# Mutations at an antibody interface with thioredoxin

The target was thioredoxin: MSDLIINTTDANFDQDVLQSDVPVLVDFWATWCGPCKAIAPILEDLATEYQGKVKIVKVDVDNNPQAASRFGIRNIPTLFVFKGGEKVDSVMGLQPKAELAKVLDKHL

The starting antibody Fv was: VH: EVQLVQSGAEVKKPGSSVKVSCKASGYTFTTYYMSWVRQAPGQGLEWMGEIFAYIDNTYYAQKFQGRVTITADESTSTAYMELSSLRSEDTAVYYCARGSNDDYFSAEYWGQGTLVTVSS VL: NFMLTQPHSVSESPGKTVTISCTRSSGSNGFGPVQWYQQRPGSAPTTVIYRDNERLSGVPDRFSGSIDSSSNSASLTISGLKTEDEADYYCQSLDRKSRSGVFGGGTKLTVL

The two are predicted to dock like this:
Amino acid sequence: MSDLIINTTDANFDQDVLQSDVPVLVDFWATWCGPCKAIAPILEDLATEYQGKVKIVKVDVDNNPQAASRFGIRNIPTLFVFKGGEKVDSVMGLQPKAELAKVLDKHL
Amino acid sequence: EVQLVQSGAEVKKPGSSVKVSCKASGYTFTTYYMSWVRQAPGQGLEWMGEIFAYIDNTYYAQKFQGRVTITADESTSTAYMELSSLRSEDTAVYYCARGSNDDYFSAEYWGQGTLVTVSS
Amino acid sequence: NFMLTQPHSVSESPGKTVTISCTRSSGSNGFGPVQWYQQRPGSAPTTVIYRDNERLSGVPDRFSGSIDSSSNSASLTISGLKTEDEADYYCQSLDRKSRSGVFGGGTKLTVL
Repeated sequence: MSDLIINTTDANFDQDVLQSDVPVLVDFWATWCGPCKAIAPILEDLATEYQGKVKIVKVDVDNNPQAASRFGIRNIPTLFVFKGGEKVDSVMGLQPKAELAKVLDKHL
Repeated sequence: EVQLVQSGAEVKKPGSSVKVSCKASGYTFTTYYMSWVRQAPGQGLEWMGEIFAYIDNTYYAQKFQGRVTITADESTSTAYMELSSLRSEDTAVYYCARGSNDDYFSAEYWGQGTLVTVSS
Repeated sequence: NFMLTQPHSVSESPGKTVTISCTRSSGSNGFGPVQWYQQRPGSAPTTVIYRDNERLSGVPDRFSGSIDSSSNSASLTISGLKTEDEADYYCQSLDRKSRSGVFGGGTKLTVL
């Protein structure tokens, strides 16, 4: 796991995501989720490539059920883009790196 | 377009094994679940198991645990379901179905079905 | 595992609305995403609804899906019923605990 990716909690979500000065990609995941495991290395690449431009945050839904419930998460991985404290985009399920990059680029 | 093309019908003796293939096209094979569902004559749909080929992760219905093996060949975009120790009640149409690219089971696209008949 | 219970059959006249129920038989950590499949005799199933209420491309908008968490149930609603809608309908959801797909027993829709 890189130092660039933040693993937030129910308690820290607002600070890590909603109060960020840059757009935030939030990955809702769990350890038992196969597609979540497949997207993890893609997120590591994006964290490096977008360093200083986009913050990448992960929410383990088993350990942080309030964040998952707050946003109505019923399937994972679910990825949200936040900008200025508001959800501005979403991606459901495993996507290629290039498609995730296109989503991030829209909000720079 | 997503297409799932299954191998042809088979007639098998009790106690033998059957291996059904499902060749996929029109999408990135490894990043979606591939599920196997069967339907005995006049009966409903019954989930057998699934594979997520990217990490070679499989799940099996408890009823079939120990008798079913689901595999995938990335180079040919083909999934396989093998059912061993066949009995007459295994006579069914066997379907492959492409699921989602997330953690829930679905069957968004279906193969044409493969009839397996188990008789002496 | 939980079970998904559907009525064995429903019938309704052309032009009317029918609702097919799908009820989870035992409690779990919420009602997961529900899919609905249509199967005509002699054919492979086709997907009508996925993720509770999303129609697969090409499915008419008179088909809709919904969830009622308070009654632990899902519903497929078909409005403007047509004779070609006569088929078997299956609901399906994931048992998150066992990581297995669960199908309902199926509902035969007759259009009279």

The site comprised the target's Trp32 and Cys33, the helix beginning at Gly34, a loop from Ile73 to Pro77, and the stretch from Met92 to Pro96. Numbering is sequential along each chain, and antibody residues are marked VH or VL. All structures and judgements of binding came from computation, and none was measured.

## The VH loops and the Trp32 edge

The first step, VH threonine 31 to tryptophan in CDR-H1, gave a better predicted binder and became the incumbent, the design on which further mutations were made. Threonine had touched only target Leu94, whereas tryptophan also reached Gln95 and Pro96. The broad indole probably buried more of this loop.

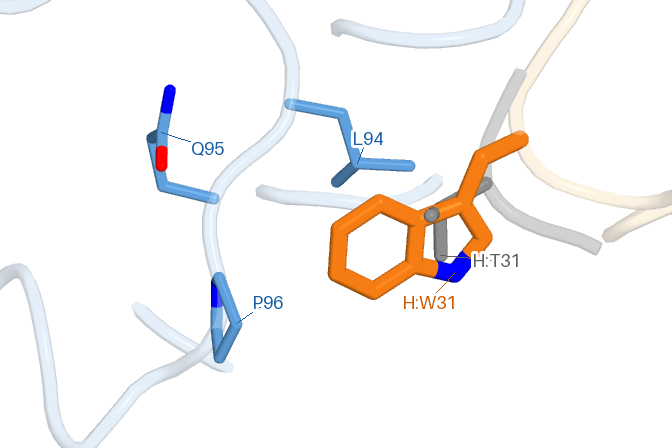
VH threonine 31 to tryptophan beside target Leu94, Gln95 and Pro96, with the old side chain gray, the new orange and target residues blue. Throughout, dashed lines are the polar contacts of just the one model drawn; the text goes by what most predictions agree on, which may be fewer bonds.

Combining VH phenylalanine 52 to histidine, asparagine 101 to tyrosine and aspartate 102 to glutamine was expected to reduce affinity greatly. The original residues had respectively covered the target helix, paired with the Leu94 backbone and hydrogen-bonded to Asn75. The variant could not be placed reliably, leaving the cause unresolved.

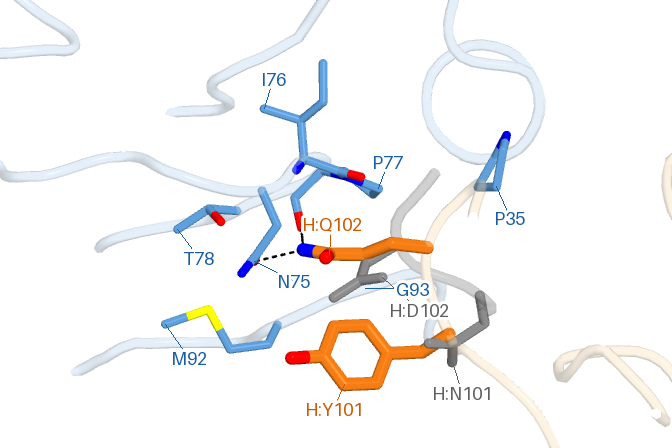
VH asparagine 101 to tyrosine and aspartate 102 to glutamine near target Asn75, Met92 and Gly93.

VL arginine 99 to lysine, in CDR-L3, left predicted affinity about the same and was not retained. Both long, positive side chains rested against target Trp32.

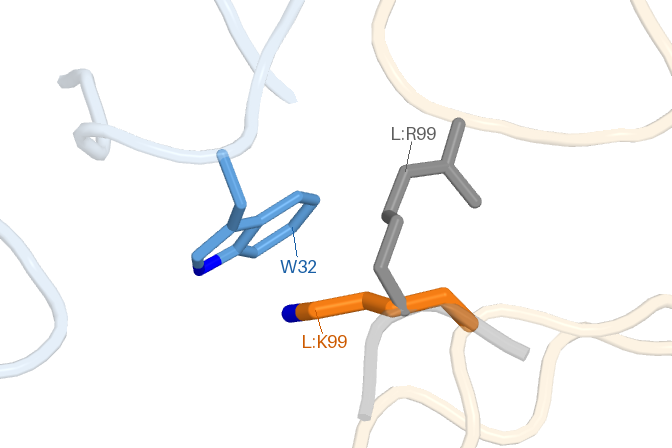
VL arginine 99 to lysine beside target Trp32.

Together, VH phenylalanine 52 to valine, tyrosine 59 to leucine and aspartate 103 to histidine made a much poorer predicted binder. The phenylalanine had lain on the target helix, while the tyrosine and aspartate had bonded to the backbones of Trp32 and Ile76. Removing two aromatic rings may have mattered, but no dependable structure emerged to show it.

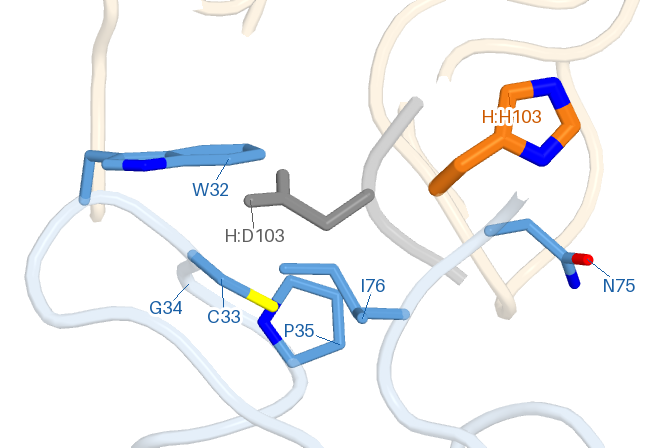
VH aspartate 103 to histidine near target Trp32, Cys33 and Ile76.

With VH phenylalanine 52 to tyrosine and aspartate 102 to threonine, expected affinity hardly changed, and the incumbent stood. Tyrosine kept target Gly34 and Pro35 but lost Ala38, and threonine gave up the hydrogen bond to Asn75. New contacts from VH Asp103 to Asn75 and Ile76 may have compensated.

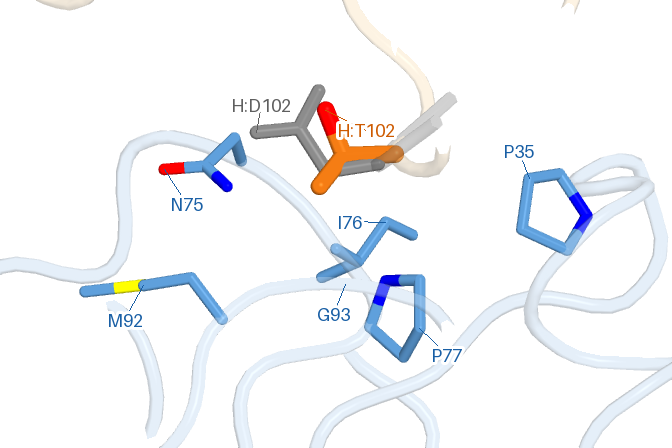
VH aspartate 102 to threonine near target Asn75, Ile76 and Met92.

## CDR-H3 and VL around Arg74 and Asn75

VH tyrosine 104 to glutamine, paired with VL proline 33 to phenylalanine, was expected to enhance affinity greatly, and both were carried forward. Glutamine preserved the hydrogen bond to the target Arg74 backbone and the contact with Asn75, without lying against Arg74. Phenylalanine covered both residues, where proline had met only Arg74. An aromatic ring may have fitted this loop better from the VL side, although the step did not separate the mutations.

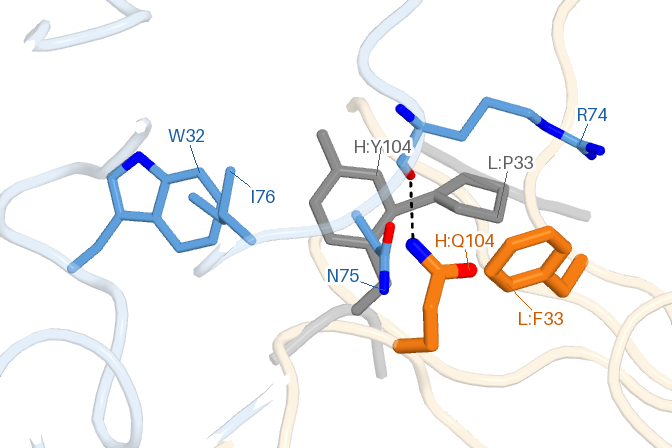
VH tyrosine 104 to glutamine and VL proline 33 to phenylalanine around target Arg74 and Asn75.

VH asparagine 101 to tryptophan yielded a poorer predicted binder. The ring lay against target Met92 and Gly93, but the hydrogen bonds to the Leu94 backbone disappeared. Added bulk apparently could not replace that polar pairing.

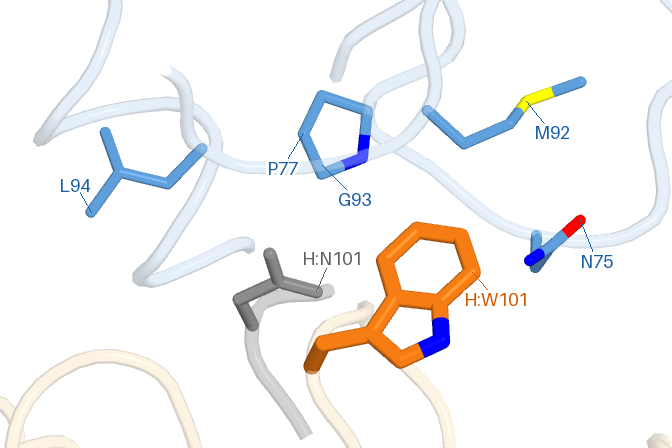
VH asparagine 101 to tryptophan beside target Met92, Gly93 and Leu94.

In CDR-L2, VL arginine 51 to valine was expected to reduce affinity. Arginine had only grazed target Asn75 and Met92, and valine made no consistent contact, so the contacts explained little.

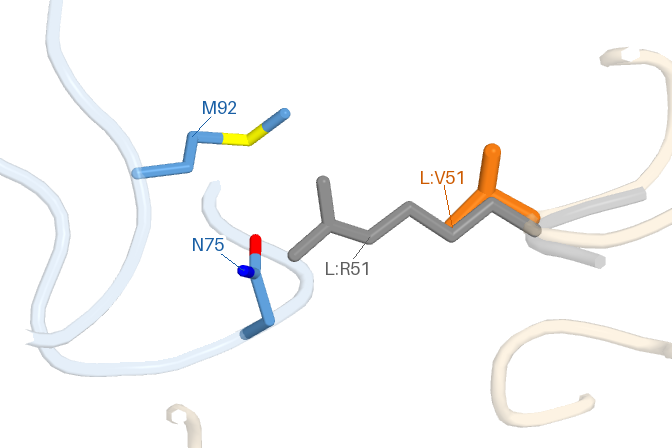
VL arginine 51 to valine near target Asn75 and Met92.

On its own, VH aspartate 103 to histidine produced a poorer predicted binder. Histidine still touched target Asn75 but lost Trp32 and Ile76, including the hydrogen bonds to the Ile76 backbone. The compact carboxylate probably suited that backbone better in this incumbent.

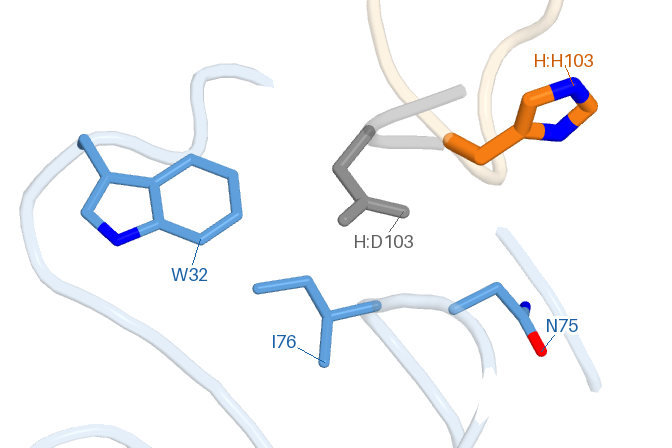
VH aspartate 103 to histidine beside target Trp32, Asn75 and Ile76.

The step combining VH isoleucine 55 to valine with VL phenylalanine 33 to proline was expected to reduce affinity. The shorter valine kept target Gly34 but no longer reached Lys37. Proline still met Arg74 and Asn75, while VH Gln104 lost its bond to the Arg74 backbone. Either mutation could have contributed.

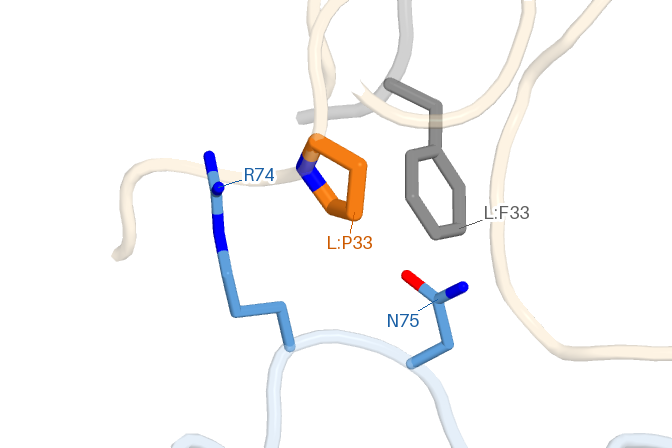
VL phenylalanine 33 to proline beside target Arg74 and Asn75.

VL phenylalanine 33 to proline with VL arginine 99 to lysine gave a poorer predicted binder. Lysine lay against target Trp32 and proline kept Arg74 and Asn75, but VH Gln104 lost its hold on that pair. Since the lysine had been neutral earlier, proline was the likelier cause.

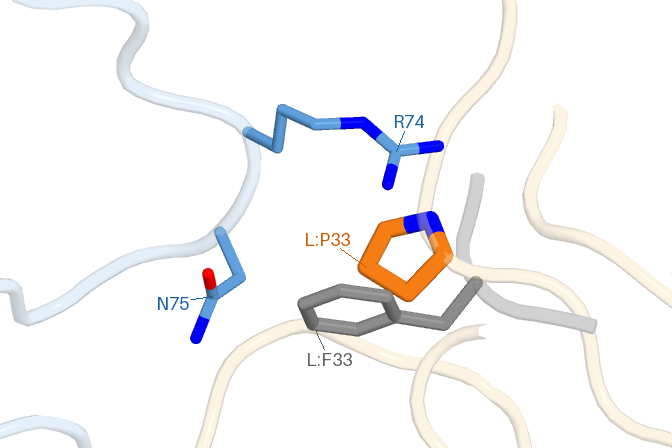
VL phenylalanine 33 to proline, shown with target Arg74 and Asn75.

Lengthening VH aspartate 102 to glutamate was expected to reduce affinity. The hydrogen bond to target Asn75 survived, but neighbouring VH Asp103 lost its Asn75 contact and a bond to the Ile76 backbone. With the charge unchanged, the extra methylene may have displaced the loop.

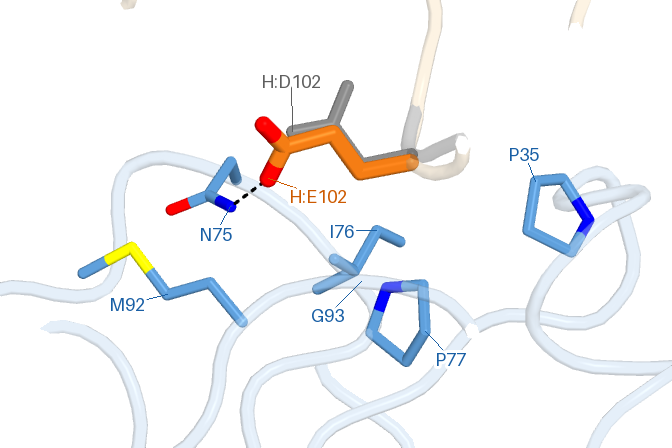
VH aspartate 102 to glutamate near target Asn75, Ile76 and Met92.

VH isoleucine 55 to leucine, VH aspartate 102 to isoleucine and VL arginine 99 to serine together made a far poorer predicted binder. Leucine retained target Gly34 and Lys37, and serine, like arginine, only brushed Trp32. The new isoleucine touched Asn75 and Met92 without the former hydrogen bond, and VH Asp103 lost contacts with Asn75 and Ile76. Disturbance of CDR-H3 was therefore a plausible explanation.

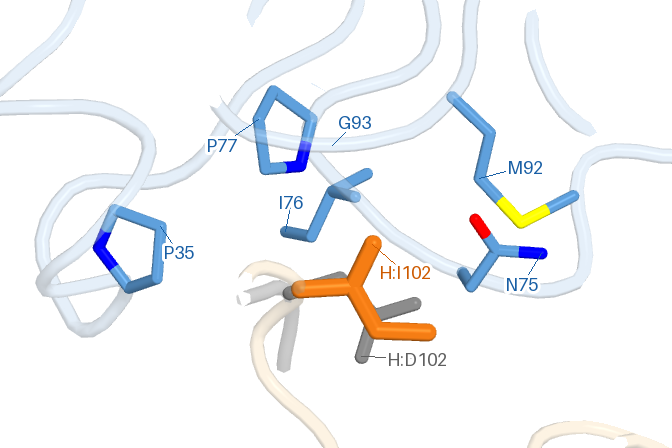
VH aspartate 102 to isoleucine near target Asn75, Ile76 and Met92.

## The helix rim and the central loops

VH isoleucine 55 to threonine, VH aspartate 103 to histidine and VL phenylalanine 33 to proline jointly gave a better predicted binder, which became the incumbent. Threonine kept target Lys37 but not Gly34, histidine kept only Asn75, and proline still met Arg74 and Asn75. Nearby, VH Asn101 gained Pro35 and Leu94, and VH Asp102 exchanged its earlier Asn75 contacts for a backbone hydrogen bond. The histidine and proline had both appeared in poorer variants, so their effects seemed to depend on context. Histidine alone had caused similar shifts, however, and the contacts did not fully explain the gain.

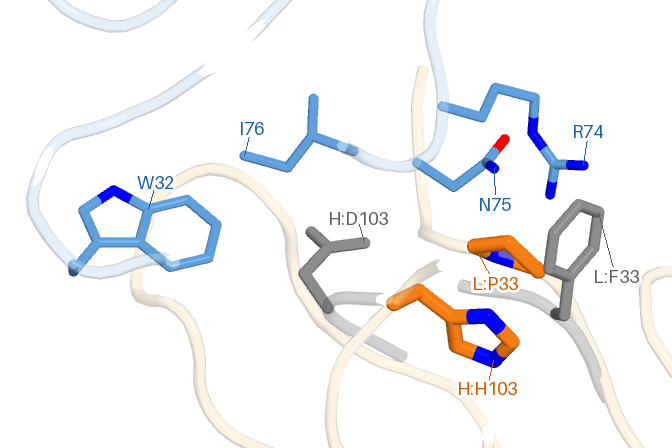
VH aspartate 103 to histidine and VL phenylalanine 33 to proline near target Trp32, Arg74, Asn75 and Ile76.

VL proline 33 to glutamate was expected to reduce affinity. Glutamate hydrogen-bonded to target Asn75 but surrendered proline's close fit against Arg74 and Asn75, and formed no salt bridge with the arginine. Covering this loop appeared more useful here than offering it a charge.

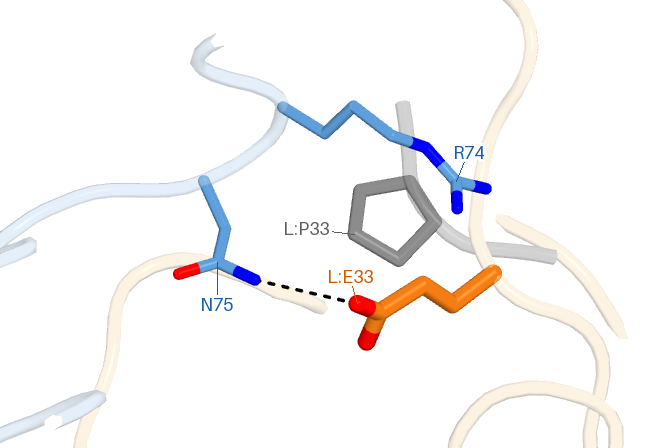
VL proline 33 to glutamate beside target Arg74 and Asn75.

Mutating VH asparagine 101 to glutamine, VL proline 33 to tyrosine and VL arginine 96 to tyrosine resulted in a much poorer predicted binder. Glutamine still bonded to target Leu94 but lost Pro35 and Gly93, while VL Tyr33 kept proline's partners. VL Arg96 had bonded to the Ile73 backbone and lain against Arg74 despite their like charges, whereas its replacement engaged Trp32 and Asp62. VH Asp102 also lost its pairing with Ile76, and no single mutation could be blamed.

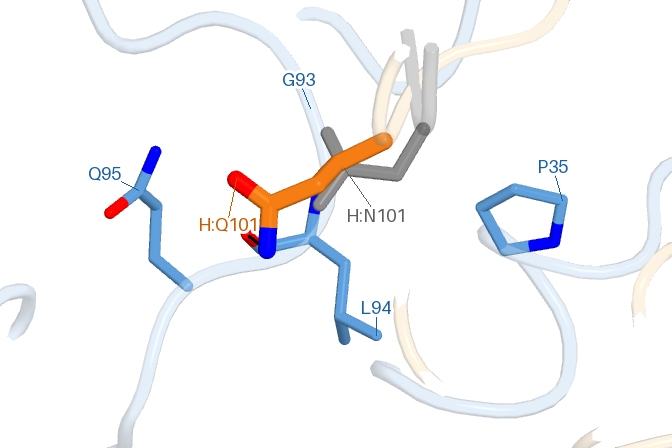
VH asparagine 101 to glutamine near target Pro35, Gly93 and Leu94.

VH aspartate 102 to glycine was expected to reduce affinity sharply. Aspartate had rested against target Met92 and made backbone hydrogen bonds with Asn75 and Ile76, whereas glycine scarcely met the target. Its flexibility probably loosened the conformation that those bonds required.

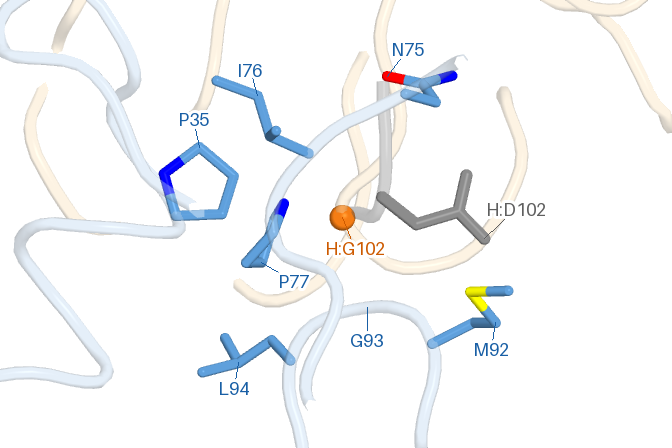
VH aspartate 102 to glycine near target Asn75, Ile76 and Met92.

## The interface as a whole

The highest-ranked design carried VH Trp31, Thr55, His103 and Gln104, with VL Pro33 as at the outset. It was a far better predicted binder than the starting Fv, and its interface was modelled with confidence.

Its sequence was: VH: EVQLVQSGAEVKKPGSSVKVSCKASGYTFTWYYMSWVRQAPGQGLEWMGEIFAYTDNTYYAQKFQGRVTITADESTSTAYMELSSLRSEDTAVYYCARGSNDHQFSAEYWGQGTLVTVSS VL: NFMLTQPHSVSESPGKTVTISCTRSSGSNGFGPVQWYQQRPGSAPTTVIYRDNERLSGVPDRFSGSIDSSSNSASLTISGLKTEDEADYYCQSLDRKSRSGVFGGGTKLTVL

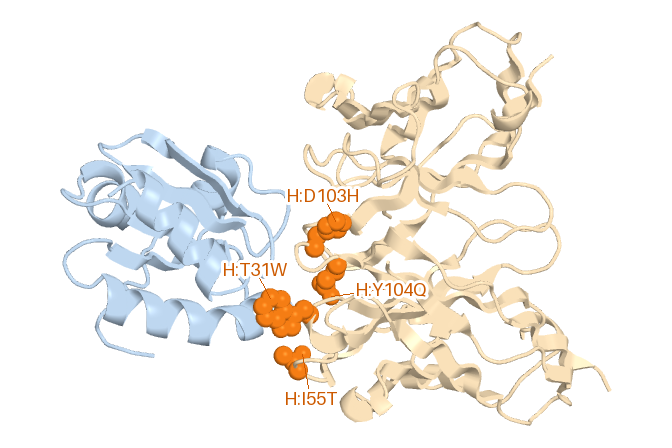
The final complex, with thioredoxin pale blue, the Fv pale orange and side chains that differ from the start as orange spheres.

The predictions favored a large aromatic at VH 31 over target Leu94 to Pro96, the only gain traced to a single mutation. At the centre they favored short polar side chains, with VH Asn101 against the Leu94 backbone and VH Asp102 beside Asn75, Ile76 and Met92. Aromatic VH Tyr33, Phe52 and Tyr54 covered the target helix. Target Arg74 was held by a salt bridge from VL Asp52, backbone bonds from CDR-L1 and contact with VL Arg96, while arginine was preferred to valine at VL 51 near Met92.

VH Thr55, His103 and Gln104 were supported only in combinations, and the choice of proline or phenylalanine at VL 33 seemed to depend on the accompanying residues. The predictions argued against tryptophan at VH 101, glutamate or glycine at VH 102, and glutamate at VL 33. In general, they favored adding coverage at the rim while keeping CDR-H3 hydrogen-bonded to the target's exposed backbone.